The site on ClpS, an actinomycete adapter protein of the ATP-dependent Clp protease, poses a mixed chemical problem. Its helices and loops present leucine, methionine and aromatic side chains among polar groups, so a binder must cover greasy surface while finding partners for the polar atoms it buries.

The target sequence is: MSESSMPSPAESPVEAPTSGWQTVVHNDPVNLMTYVQWVFESYFGMDPGTAFKKMMQVHHNGRAVVSAGQREQMEKDAQALHAYGLWATIEEEAR

The starting antibody Fv is: VH: QVQLVQSGAEVKKPGASVKVSCKAFGYTFTRSFLHWVRQAPGQGLEWVGWINPRNGITNYAQKFQGRVTMTRDTSISTAYMELSRLRSDDTAVYYCARAQGAYDEFDIWGQGTMVTVSS VL: DIQMTQSPSSVSASVGDRVTIACRASESIYDFVNWYQQRPGKAPQLLIYAASNLGSGVPSRFSGSGSGTDFTLTINSLQPEDFATYYCQQYVDPPLTFGGGTKLEIK

The two are predicted to dock like this:
């Protein structure tokens, strides 16, 4: 099966903060809510309930943290999300 | 004028495949998702799946997984749905529909393509 | 899958009547419901999106309301051109599912 049009699944779990960086998905007007949810399930391996909750945070709050960890890994996640057509950035964790 | 124009009616035998086209006019084809929805004679609406025309990613309803393939050709603003291993209960009108914005609202529908599967 | 149940399955009414069509989801879908009108022999047309917002060009006699699991479509002053079948649709979770339809017949 060819997967050349889709990034590999994420390498880190989204639930554990490590190394102080996060990947953030921002709301955008052109992507379906169901497409955003599908990307979270497919790339991050989120269960449907978690993917829905994160998608709702994107639409309701304008943004949601979708992964956390080392900077290099968060940059990879953001690049993958850009390949899916989502608007994503990285930032240091605030604490 | 924004519209979706579909290919003509098809008559097929059980076991065959059908490929329906949907050509978009009047909007940027790659900036809206396209859905396929079918309606058996005298019945309600049934979602088949969507395609993101920008990157070709698809999502199919489970009952069609393995039998349906959705593709597109961005150079001619055309989407395709192919359904294989046809059986009589695939007889339906097949619609393409544009989802505008984030709410999966189908604001523009094609005219429909009747696919009849009979022995 | 999220099941959408419409009631009634059919209704007969006179021009000028107020008609209400109900749609119930098997689980909370917030306000993520759309309504469509389908005239005989034609493709469906969008009426209402996100439970209560009128689609472009839709007459103001149509309105939608509800949240959670219970939704309604109301036609306040029924017109002859409103003879059609009406469908609700959820978009919380694929597969996107439609109600079974409500056929409105004008007396």

H: and L: mark the binder's heavy and light chains, target residues have no prefix, and numbering is sequential along each chain. All structures and outcomes here are predictions from modeled interfaces, not measurements.

At the start, H:Phe33 and H:Trp50 cover Leu32 and Tyr35, while L:Phe32 lies against Met33, Phe52 and Met56. In CDR-H3, H:Ala102 forms a backbone-to-backbone hydrogen bond with Met33, and H:Asp104 hydrogen-bonds to Thr34.

## Step 1

Do H:N52R and L:D93R together reduce affinity for the target? No, predicted affinity increases, and both swaps enter the parent sequence, the best design so far.

In CDR-H2, H:Asn52 only grazes Tyr35, whereas the longer arginine rests against it. L:Arg93 stays peripheral, near Thr34 and Gln37, and neighboring L:Val92 gains a backbone hydrogen bond to Gln37. Arginine often pairs well with aromatic rings, but neither swap can be credited alone.

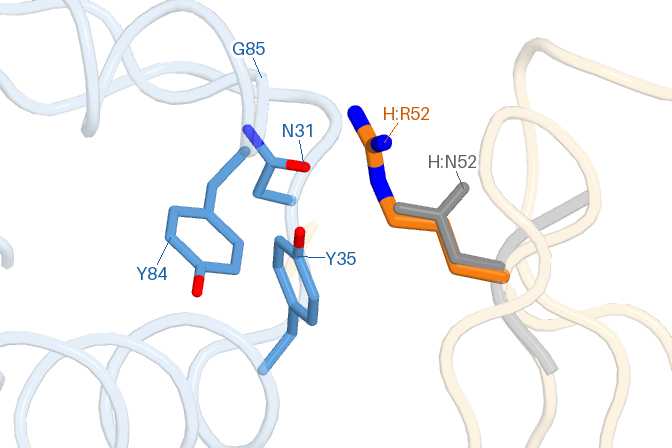
H:N52R near Asn31, Tyr35, Tyr84 and Gly85, with the old side chain gray, the new one orange and target residues blue. Here and below, any dashes link polar atoms that lie close in one sampled model; the text goes by what most predictions agree on, which may be fewer bonds.

## Step 2

How does L:P94L fare compared with the parent sequence? It is predicted to fare better and is kept.

Both residues contact Thr34 from CDR-L3. Elsewhere, H:Asn55 gains a hydrogen bond to the Tyr84 backbone, and H:Ala102 settles against Met33. Replacing rigid proline may let the interface seat more closely.

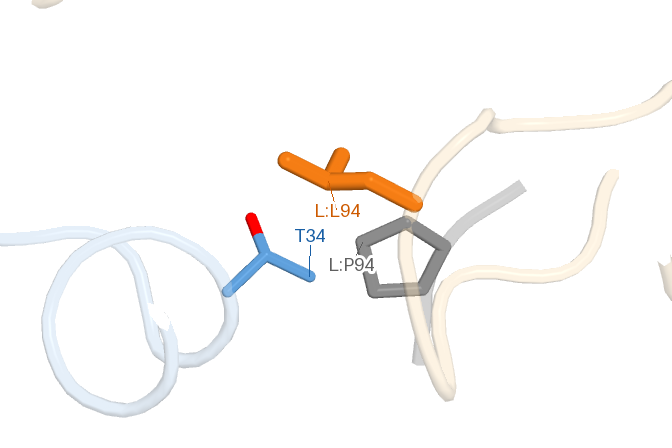
L:P94L beside Thr34.

## Step 3

Is the effect of H:A102P on affinity positive, negative or null? Strongly negative in the prediction, so alanine stays.

H:Ala102 touches Met33 and bonds to its backbone, but the variant cannot be placed reliably on the target. Proline lacks an amide hydrogen and restricts the backbone, either of which could disrupt this pairing.

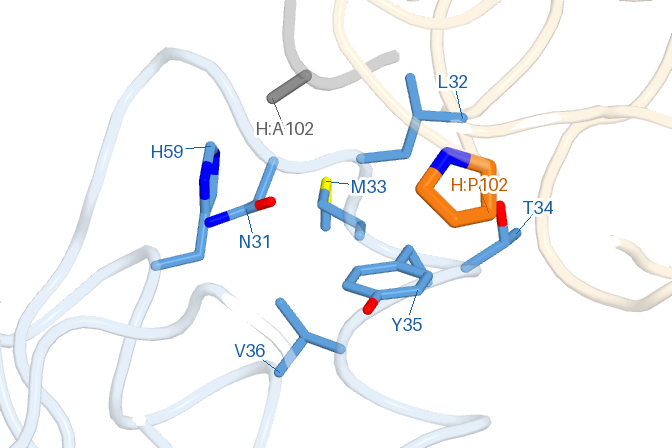
H:A102P laid onto the earlier pose, near Leu32, Met33 and Thr34.

## Step 4

Does H:N59T reduce affinity? No, modeled affinity seems steady, and the parent sequence is unchanged.

H:Asn59 in CDR-H2 scarcely reaches Trp38, while threonine both contacts it and hydrogen-bonds to it. H:Ala99 also closes on Leu32. These added contacts bring no evident benefit.

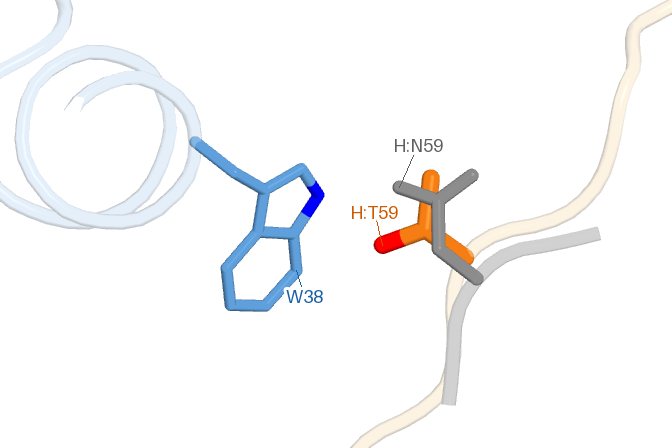
H:N59T beside Trp38.

## Step 5

How does H:A99E fare against the target? It is predicted to fare far worse and is dropped.

Alanine at this CDR-H3 position just brushes Leu32. Glutamate presses against it, and H:Phe33 loses contact with Asn31. A likely cost is stripping water from a charge beside a hydrophobic side chain.

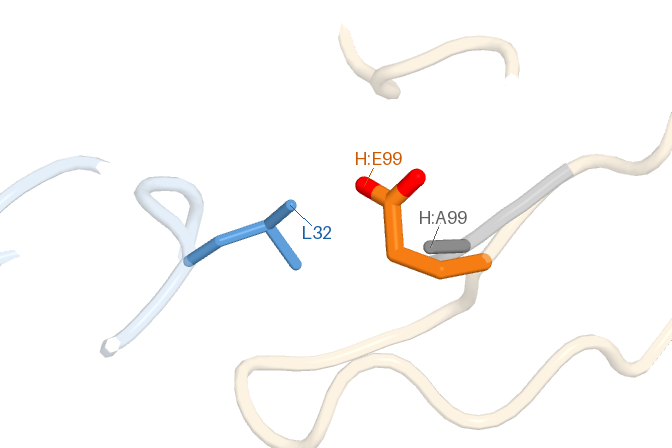
H:A99E beside Leu32, with the old binder laid onto the new pose.

## Step 6

Is the combined effect of H:A102P and L:F32L positive, negative or null? Strongly negative for predicted affinity, so neither is kept.

In the parent sequence, H:Ala102 pairs with Met33 and L:Phe32 covers Met33, Phe52 and Met56. The variant has no dependable pose. Proline alone already does this, so the step says little about leucine.

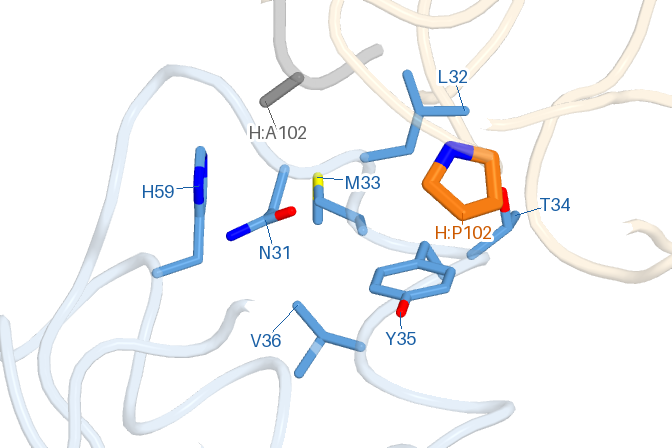
H:A102P laid onto the earlier pose, with Met33, Thr34 and His59 among the residues shown.

## Step 7

Do L:F32L and L:V92A reduce affinity? No, computed affinity seems steady, and the parent sequence stands.

Leucine in CDR-L1 retains phenylalanine's partners, Met33, Phe52 and Met56, while L:Ala92 preserves the backbone bond to Gln37. L:Tyr30 picks up Met56 and L:Tyr91 picks up Met33, as H:Ala102 loses its packing there. In this combination, an aliphatic side chain appears able to replace the ring.

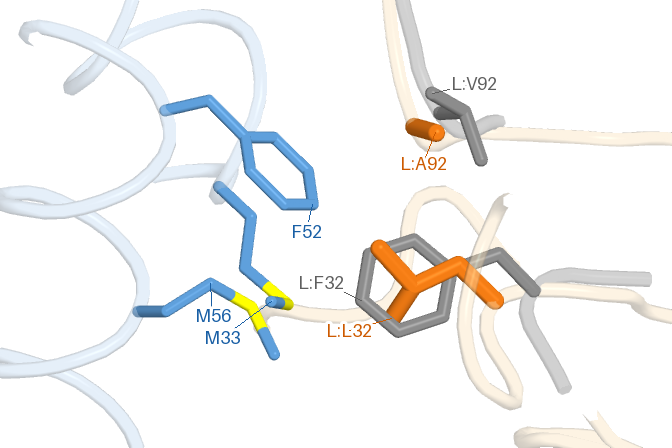
L:F32L and L:V92A with Met33, Phe52 and Met56.

## Step 8

How does H:F33M compare with the parent sequence? It fares worse in the model and is set aside.

H:Phe33 in CDR-H1 spans Asn31, Leu32 and Tyr35. Methionine keeps only the latter two, and the bond from H:Asn55 to the Tyr84 backbone disappears. A flat, rigid ring may support this region better than a flexible chain.

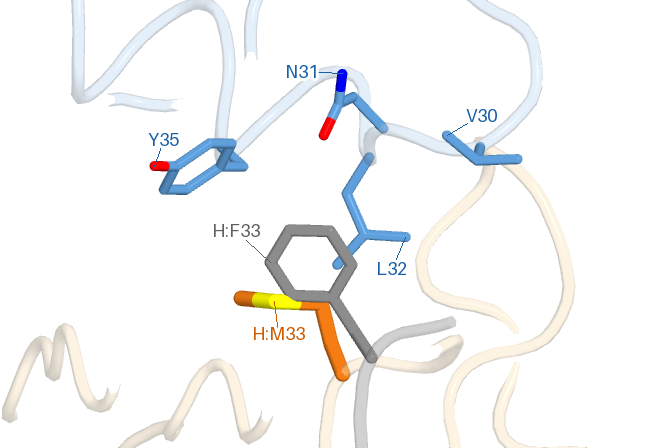
H:F33M near Val30, Asn31, Leu32 and Tyr35.

## Step 9

Is the effect of H:D104Y on affinity positive, negative or null? The predicted effect is strongly negative, so aspartate remains.

Tyrosine still contacts Leu32 and Thr34 and hydrogen-bonds to Thr34, even adding a bond to its backbone. H:Gly101 gains a backbone bond with Pro29, and L:Tyr91 meets Met33. However, Met33 loses its backbone pairing with H:Ala102 and its contact with H:Tyr103, while L:Phe32 leaves Phe52. The bulky ring probably displaces CDR-H3.

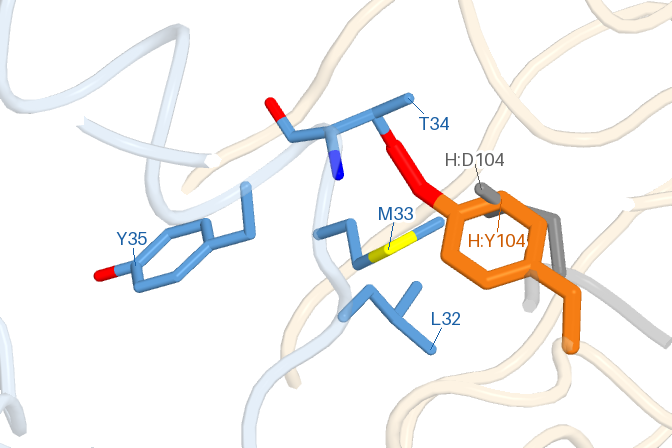
H:D104Y near Leu32, Met33, Thr34 and Tyr35.

## Step 10

Does H:D104W reduce affinity? Yes, predicted affinity falls sharply, and the swap is discarded.

Tryptophan touches Leu32, Met33 and Thr34 but lacks aspartate's hydrogen bond to Thr34. H:Ala102 and H:Tyr103 both lose their hold on Met33. Both aromatic replacements thus break the same backbone pairing, suggesting that room here is limited.

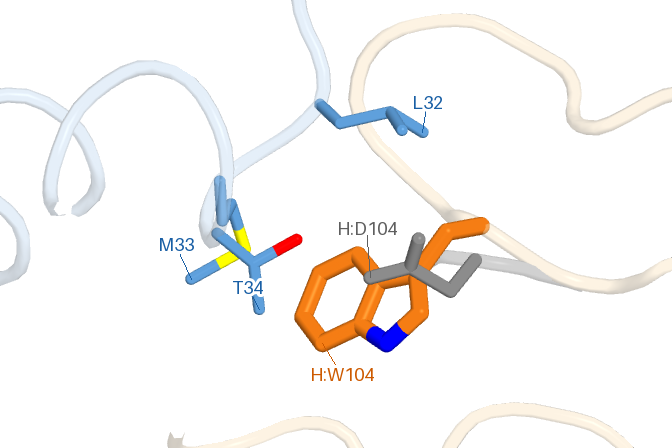
H:D104W near Leu32, Met33 and Thr34.

## Step 11

How does L:F32Y fare against the target? It is predicted to fare worse, so phenylalanine stays.

Tyrosine keeps Met33 and Met56 but loses Phe52, and H:Ala102 no longer nestles against Met33. The added hydroxyl may suit this greasy patch poorly, since nonpolar phenylalanine and leucine both reach Phe52.

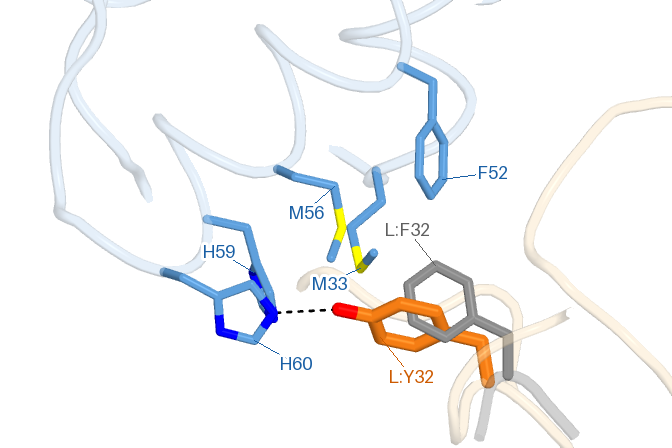
L:F32Y among Met33, Phe52, Met56, His59 and His60.

## Step 12

Is the effect of H:G101V with L:Y91W positive, negative or null? Strongly negative for modeled affinity, and neither carries forward.

Valine, like glycine, only skims Pro29 and Leu32. Tryptophan leans on Met33, which tyrosine hardly reaches, and H:Ile57 and H:Ala99 gain contact with Met6 and Leu32, respectively. The contacts do not explain the drop. Lost glycine flexibility or crowding by tryptophan could contribute.

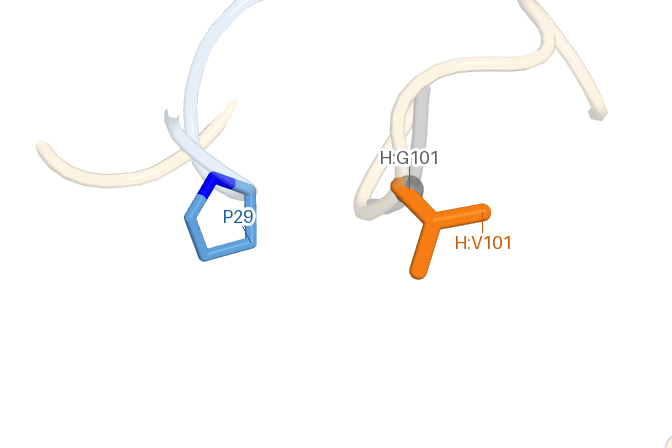
H:G101V near Pro29, with the old binder laid onto the new pose.

## Step 13

Does L:V92R reduce affinity? No, predicted affinity increases, and the swap joins the parent sequence.

This CDR-L3 position trades its backbone bond to Gln37 for contact with Phe52. Meanwhile, H:Arg52 bonds to the Tyr84 backbone and meets Gly85, although packing is lost between H:Phe33 and Asn31 and between H:Ala102 and Met33. Arginine's reach and the attraction of its charge to an aromatic ring may account for the gain.

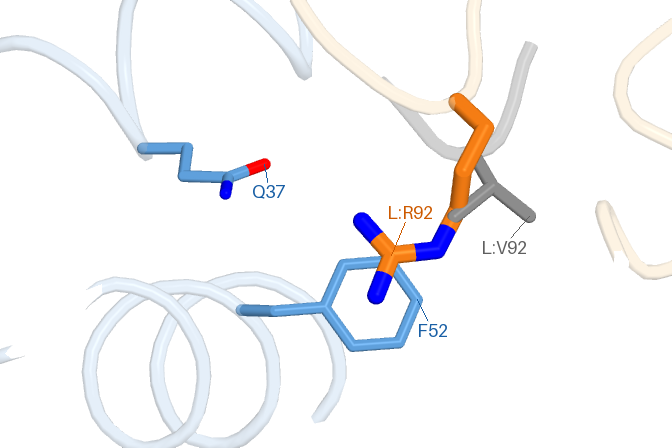
L:V92R near Gln37 and Phe52.

## Step 14

How does H:A102S with L:R92A compare with the parent sequence? It fares worse in the prediction, and both swaps are dropped.

Serine preserves the backbone pairing with Met33, lies against that residue and adds a hydrogen bond to the Pro29 backbone. L:Ala92 regains the bond to Gln37 but gives up Phe52, and H:Arg52 loses Tyr84 and Gly85. Removing arginine plausibly undoes the previous gain, though serine's share cannot be separated.

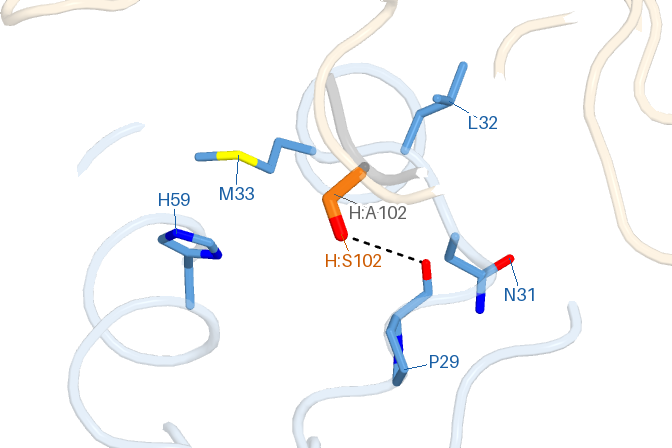
H:A102S near Pro29, Asn31, Leu32, Met33 and His59.

## Step 15

With L:Arg92 present, is the effect of H:A102P positive, negative or null? Strongly negative for predicted affinity, so the parent sequence stands.

Alanine's backbone bond with Met33 again gives way to a complex with no trustworthy pose. Because alanine makes little other contact here, the problem seems to lie in the backbone.

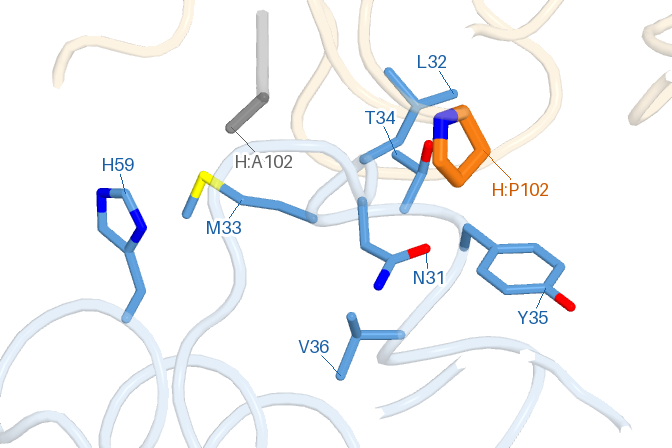
H:A102P laid onto the earlier pose, beside Asn31 through Val36 and His59.

## What the target wants

The best design carries H:N52R, L:V92R, L:D93R and L:P94L. Its interface is confidently modeled, and it is predicted to fare far better than the start.

Its sequence is: VH: QVQLVQSGAEVKKPGASVKVSCKAFGYTFTRSFLHWVRQAPGQGLEWVGWIRPRNGITNYAQKFQGRVTMTRDTSISTAYMELSRLRSDDTAVYYCARAQGAYDEFDIWGQGTMVTVSS VL: DIQMTQSPSSVSASVGDRVTIACRASESIYDFVNWYQQRPGKAPQLLIYAASNLGSGVPSRFSGSGSGTDFTLTINSLQPEDFATYYCQQYRRLPLTFGGGTKLEIK

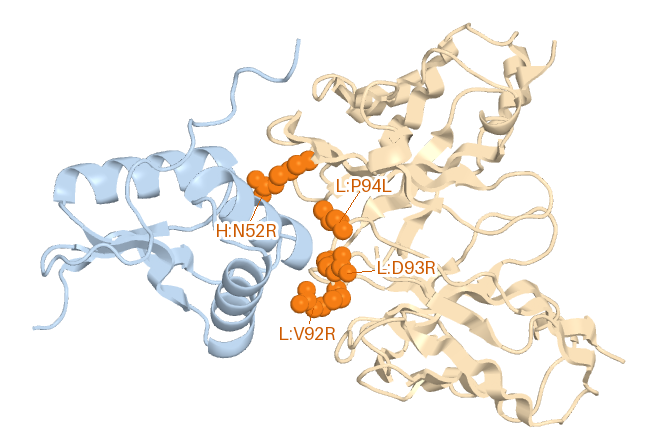
The final complex, with the target pale blue, the binder pale orange and side chains that differ from the start as orange spheres.

The predictions favor a CDR-H3 that fits closely along Leu32, Met33 and Thr34, with H:Ala102 pairing backbone to backbone and compact H:Asp104 bonding to Thr34. Beside it, they favor the ring of H:Phe33 over Leu32 and Tyr35, and a nonpolar side chain at L:32 spanning Met33, Phe52 and Met56. Long arginines appear to suit the target's aromatics, with L:Arg92 at Phe52 and H:Arg52, introduced only alongside L:Arg93, at Tyr35. Leucine is preferred to proline at L:94.

The predictions disfavor proline at H:102, large aromatics at H:104, glutamate at H:99, methionine at H:33, tyrosine at L:32, and H:Val101 combined with L:Trp91. Above all, they favor preserving the backbone pairing with Met33 over adding contacts at its expense.